# Mutating a minibinder against a Nudix hydrolase domain

The target is a Nudix hydrolase domain-containing protein from a Planctomycetota bacterium.

Target sequence: MPLHRRGSEVETMVLHHKVRVFVFRYEEQQPHFLLLRHQPRLESRLGPVHGTVGMGEQLQEAVLREVTEETGLQHPSHLIDLEHFERLCFGDEGVVEWEFGYQTLGHGSVIVPGPQVAETIWANFDRAFRSLEFSQDREALIRLQMRLRA

Starting binder: DDEFKKDLLEAMMKMLFNALAEYEFRKEIGAGKEIELSEESKKVAKKFKEIFKKLAGSSIESLKEAIATAESDFEKLVFKFLLFYLEQSEK

Every structure and every effect on binding described here comes from computational prediction, not measurement.

## Step 1: M15Y and K80V

Is the binder with M15Y and K80V predicted to bind more tightly than the starting design?

Result: No; predicted binding is far weaker. Binder M15, in helix 1, lies against target E139, I142 and R143, while K80, in helix 4, only grazes target M146. The variant cannot be placed reliably. A rigid ring may fit poorly where flexible methionine sits, though either mutation could be responsible. Both are dropped.

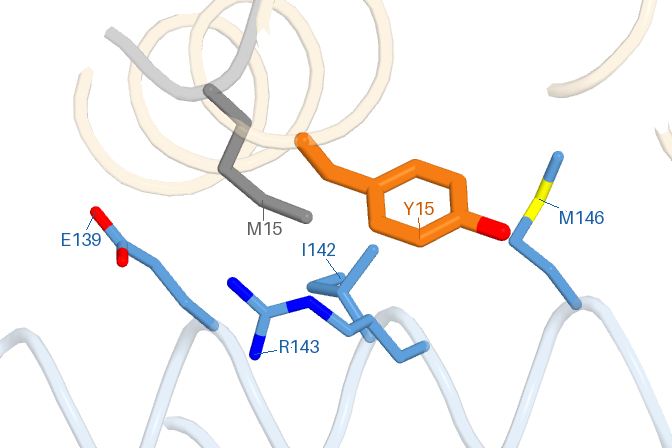
M15Y near target E139, I142 and R143, with the old side chain gray, the new one orange and target residues blue. Throughout, dashed lines are the polar contacts of just the one model drawn; the text follows the consensus of the predictions, so the two can differ.

## Step 2: L8I and F84I

Are L8I and F84I expected to harm or help the complex?

Result: They do great harm in the prediction and are discarded. Binder L8, in helix 1, touches target F125, F129 and I142, and F84, in helix 4, meets target Q145, M146 and R149. The variant's position is uncertain. Isoleucine is also hydrophobic, but branches near the backbone, so shape may matter here.

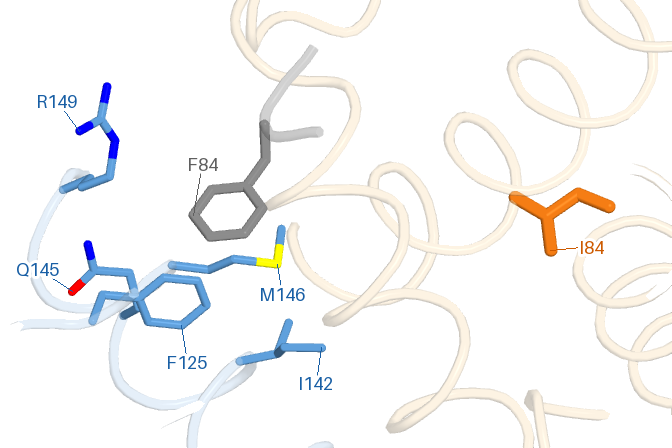
F84I laid onto the earlier pose, near target Q145, M146 and R149.

## Step 3: A11I and E87P

Does modelled binding get worse or better with A11I and E87P?

Result: Much worse, most likely, so neither stays. Binder A11 rests on target F129, and E87 forms a salt bridge with target R149. No dependable arrangement emerges for the variant. Isoleucine could crowd the interface, while proline removes the charge and may disrupt helix 4.

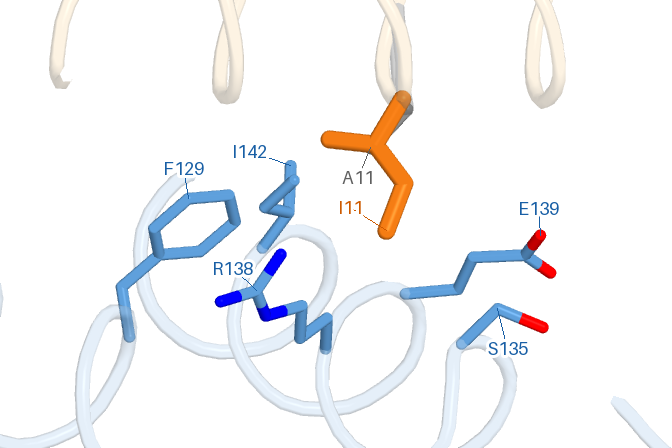
A11I near target F129 and I142.

## Step 4: F4K and E87D

How do F4K and E87D look for predicted binding?

Result: Poor; it deteriorates sharply, and both are dropped. Binder F4, in helix 1, nestles among target F125, D126, F129 and R130. Lysine replaces its ring with a charged chain, and aspartate shortens the acid that reaches target R149. Either might explain why the model finds no convincing complex.

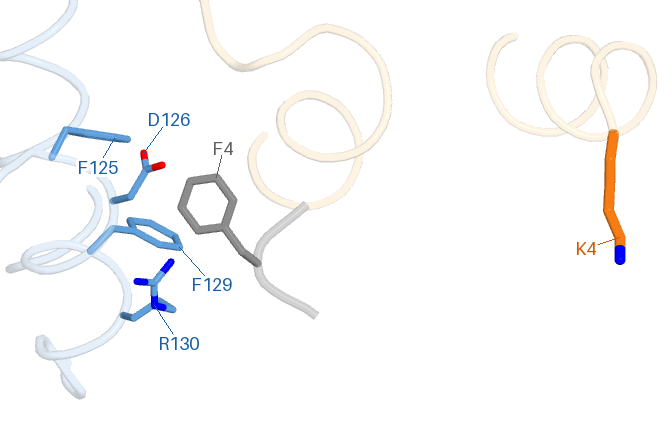
F4K laid onto the earlier pose, near target F125, D126, F129 and R130.

## Step 5: F4L and L8K

What is the call on F4L and L8K: keep, cut or indifferent?

Result: Cut; predicted binding worsens greatly. Both original residues touch target F125 and F129, and the variant has no trustworthy placement. Leucine offers less surface than phenylalanine, and lysine would bring a charge into a hydrophobic patch, which is usually costly.

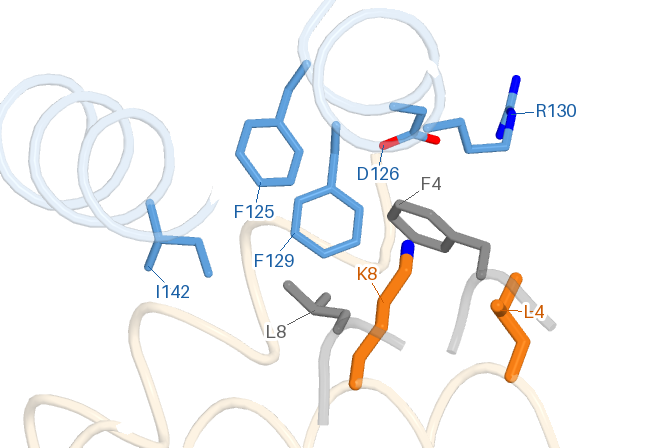
F4L and L8K laid onto the earlier pose, near target F125, F129 and I142.

## Step 6: K14N and F81L

Would K14N and F81L disrupt binding in the model?

Result: Yes, predicted binding weakens, so neither is kept. Binder K14 makes a hydrogen bond to target S135 and a salt bridge with E139, whereas neutral asparagine only brushes E139. Leucine at 81 still meets target M146, as phenylalanine does. The lost polar contacts or the smaller hydrophobic side chain could account for the decline.

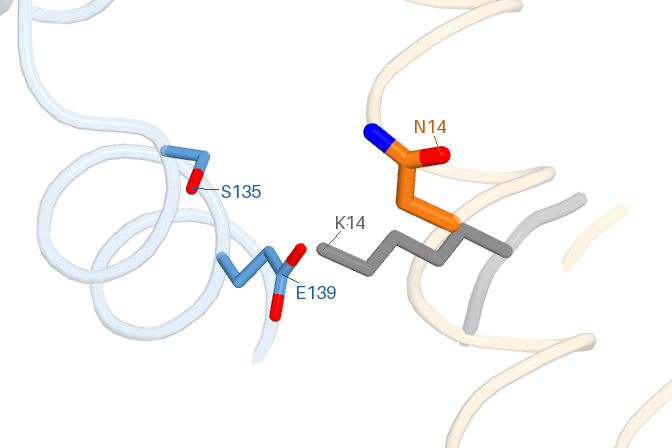
K14N near target S135 and E139.

## Step 7: F81Y and Q88M

Is the variant with F81Y and Q88M predicted to bind more tightly than the best design so far?

Result: Yes, predicted binding is tighter, and both mutations carry forward. Binder Y81 preserves the aromatic contact with target M146. Q88 touches target F125, while M88 also reaches Q145 and R149. A flexible, nonpolar chain plausibly suits this ring and the carbon stretches of its neighbors, although the gain belongs to the pair.

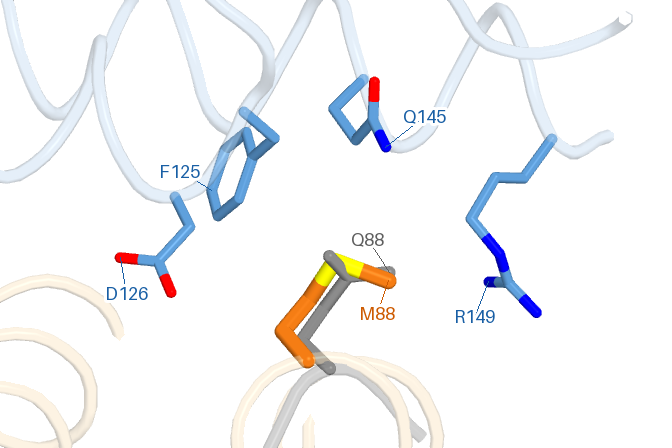
Q88M near target F125, Q145 and R149.

## Step 8: F4I and K14R

Are F4I and K14R expected to harm or help the complex?

Result: They are predicted to be very harmful and are discarded. Of binder F4's contacts with target F125, D126, F129 and R130, isoleucine retains only R130. Arginine at 14 maintains the salt bridge with target E139. The contacts therefore suggest that losing the ring is the problem.

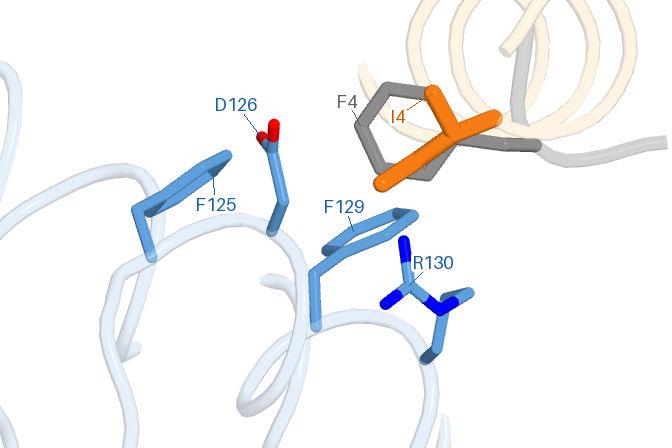
F4I near target F125, D126, F129 and R130.

## Step 9: D7Q and F84Y

Does modelled binding get worse or better with D7Q and F84Y?

Result: Far worse, most likely, so neither stays. Binder D7 touches target F129 and pairs with R138, while F84 now lies among target F125, I142, Q145, M146 and R149. The variant's placement is unresolved. Glutamine cannot form the salt bridge, and tyrosine's hydroxyl may be hard to accommodate.

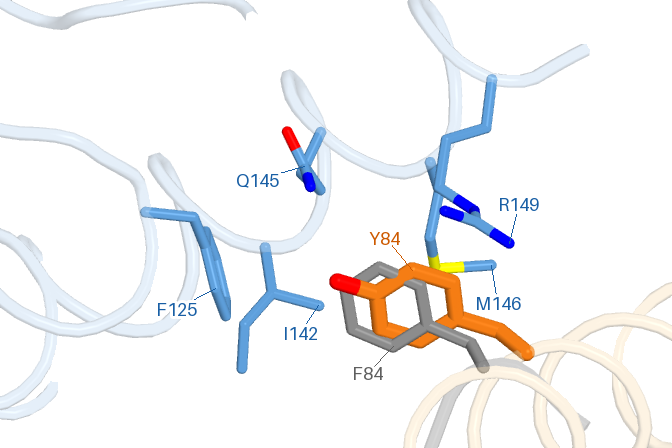
F84Y near target F125, I142, Q145, M146 and R149.

## Step 10: F4M and E87F

How do F4M and E87F look for predicted binding?

Result: Poor; it falls steeply, and both are dropped. The model cannot settle on a complex. Methionine lacks the flat face that binder F4 offers around target F129, and phenylalanine at 87 gives up the charge pairing with target R149. Hydrophobic character alone may not replace either interaction.

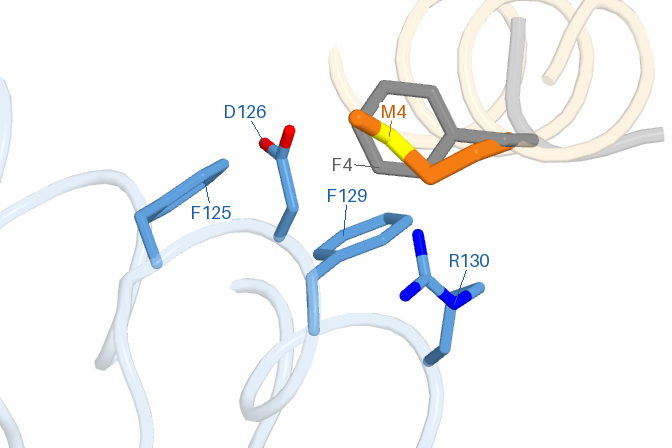
F4M near target F125, D126, F129 and R130.

## Step 11: S41Q and K42A

What is the call on S41Q and K42A: keep, cut or indifferent?

Result: Keep; predicted binding improves, and both carry forward. These positions in binder helix 2 make no lasting contact with the target before or after, so contacts do not explain the gain. Glutamine and alanine favor helices, and might steady the fold.

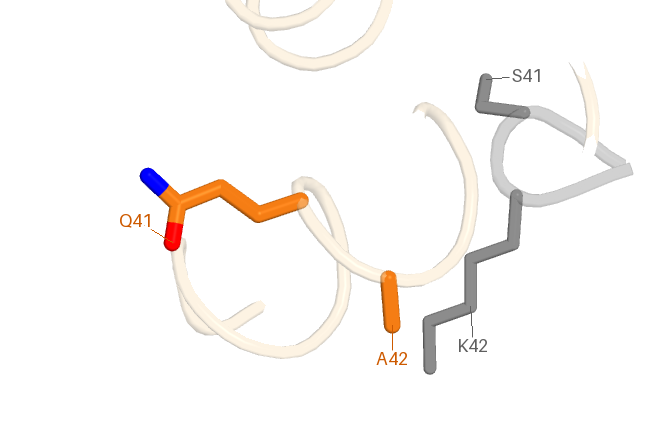
S41Q and K42A, with the old binder laid onto the new pose and no target residue close enough to draw.

## Step 12: F4Q and E87P

Would F4Q and E87P disrupt binding in the model?

Result: Yes, predicted binding is severely disrupted, and neither is kept. The variant lacks a credible placement. Polar glutamine replaces the binder's ring beside target F125 and F129, and proline again removes the salt bridge to target R149. Either loss could be enough.

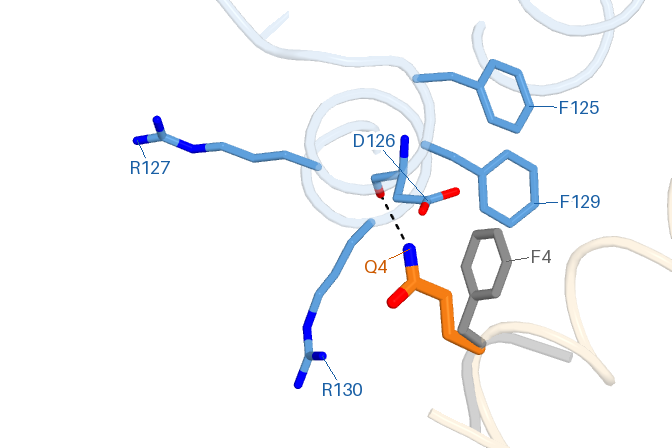
F4Q near target F125, D126, F129 and R130.

## Step 13: K14R and K91Q

Is the variant with K14R and K91Q predicted to bind more tightly than the best design so far?

Result: No, predicted binding is essentially unchanged, and neither is adopted. Binder R14 keeps the salt bridge with target E139 and adds a hydrogen bond to S135. At the binder's tail, Q91 loses K91's faint contact with target D126. Arginine seems tolerated, further implicating F4I in step 8.

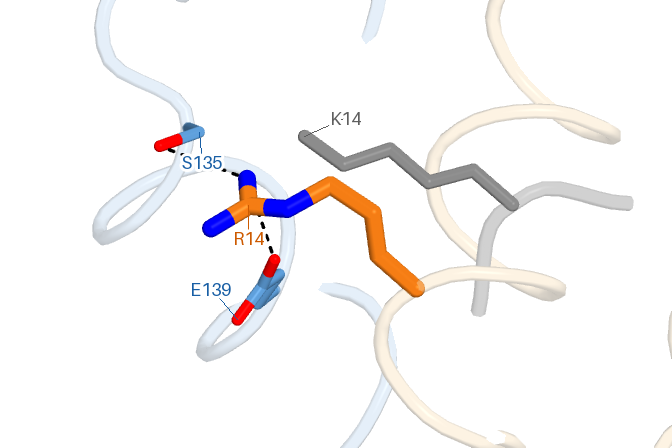
K14R near target S135 and E139.

## Step 14: A11V and K14S

Are A11V and K14S expected to harm or help the complex?

Result: Neither; the prediction is roughly neutral, and they are left out. Valine at 11 retains target F129 and adds I142, while serine at 14 loses the salt bridge with target E139. The effects may cancel, or that bridge may matter little, which would point toward F81L in step 6.

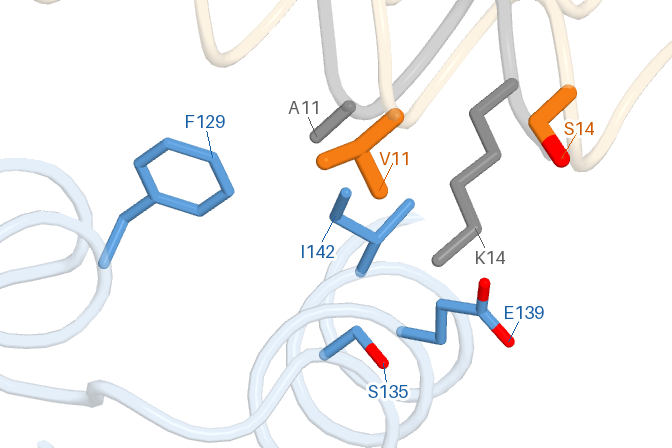
A11V and K14S near target F129, S135, E139 and I142.

## Step 15: A21K and E40V

Does modelled binding get worse or better with A21K and E40V?

Result: Better, most likely, and both carry forward. Binder positions 21, in helix 1, and 40, in helix 2, have no persistent target contact in either design. The pair makes the binder's net charge more positive, but the contacts leave the improvement unexplained.

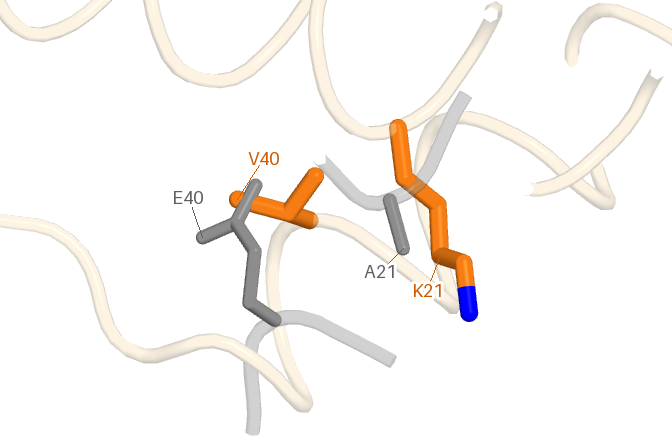
A21K and E40V, with no target residue close enough to draw.

## Step 16: D1Q and K91R

How do D1Q and K91R look for predicted binding?

Result: Unremarkable; it stays about level, and neither is adopted. Glutamine loses binder D1's salt bridge with target R130. Arginine preserves the one that K91 now makes with target D126. Chain ends are often mobile, which may make the lost bridge inexpensive.

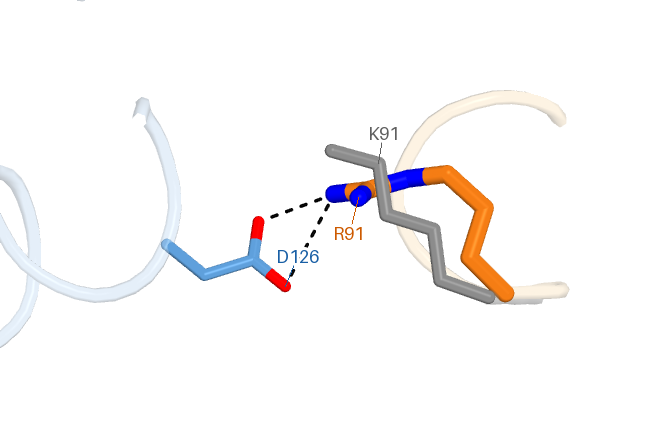
K91R near target D126.

## Step 17: L8Y and E87I

What is the call on L8Y and E87I: keep, cut or indifferent?

Result: Cut; predicted binding is far worse, and the variant cannot be positioned with confidence. Tyrosine may be too bulky for binder L8's place among target F125, F129 and I142. Isoleucine at 87 also forfeits the salt bridge with target R149.

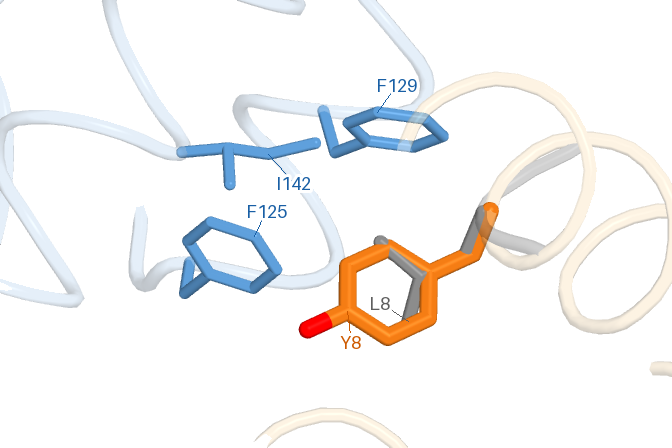
L8Y near target F125, F129 and I142.

## The resulting design

The best design overall comes from step 15 and carries A21K, E40V, S41Q, K42A, F81Y and Q88M. It is predicted to bind far better than the start, with a confidently modelled interface.

Final binder: DDEFKKDLLEAMMKMLFNALKEYEFRKEIGAGKEIELSEVQAKVAKKFKEIFKKLAGSSIESLKEAIATAESDFEKLVFKYLLFYLEMSEK

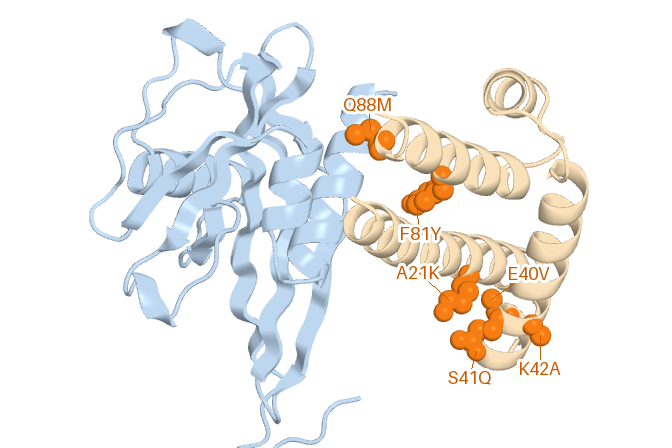
The whole final complex, with the target pale blue, the binder pale orange and the changed side chains as orange spheres.

## What this target wants

The predictions favor hydrophobic side chains from binder helices 1 and 4 covering the target's helical patch of F125, F129, I142 and M146. Helix 1 supplies an aromatic ring at F4, leucine at 8, a small residue at 11, and flexible M12 and M15 against target I142. Helix 4 supplies F84, with aromatic Y81 against target M146 and M88 reaching target F125, Q145 and R149.

Around this patch, they favor acids at binder 7 and 87, facing target R138 and R149. Binder position 14 and the chain ends appear more forgiving, and mutations away from the interface can also improve predicted binding.

The predictions argue against replacing F4, L8, F84 or E87, even with similar residues, and in particular against charge in the hydrophobic patch or proline in helix 4. Every mutation was tried with a partner, so these preferences are inferences, best supported where different pairings agree, as at binder positions 4, 8 and 87.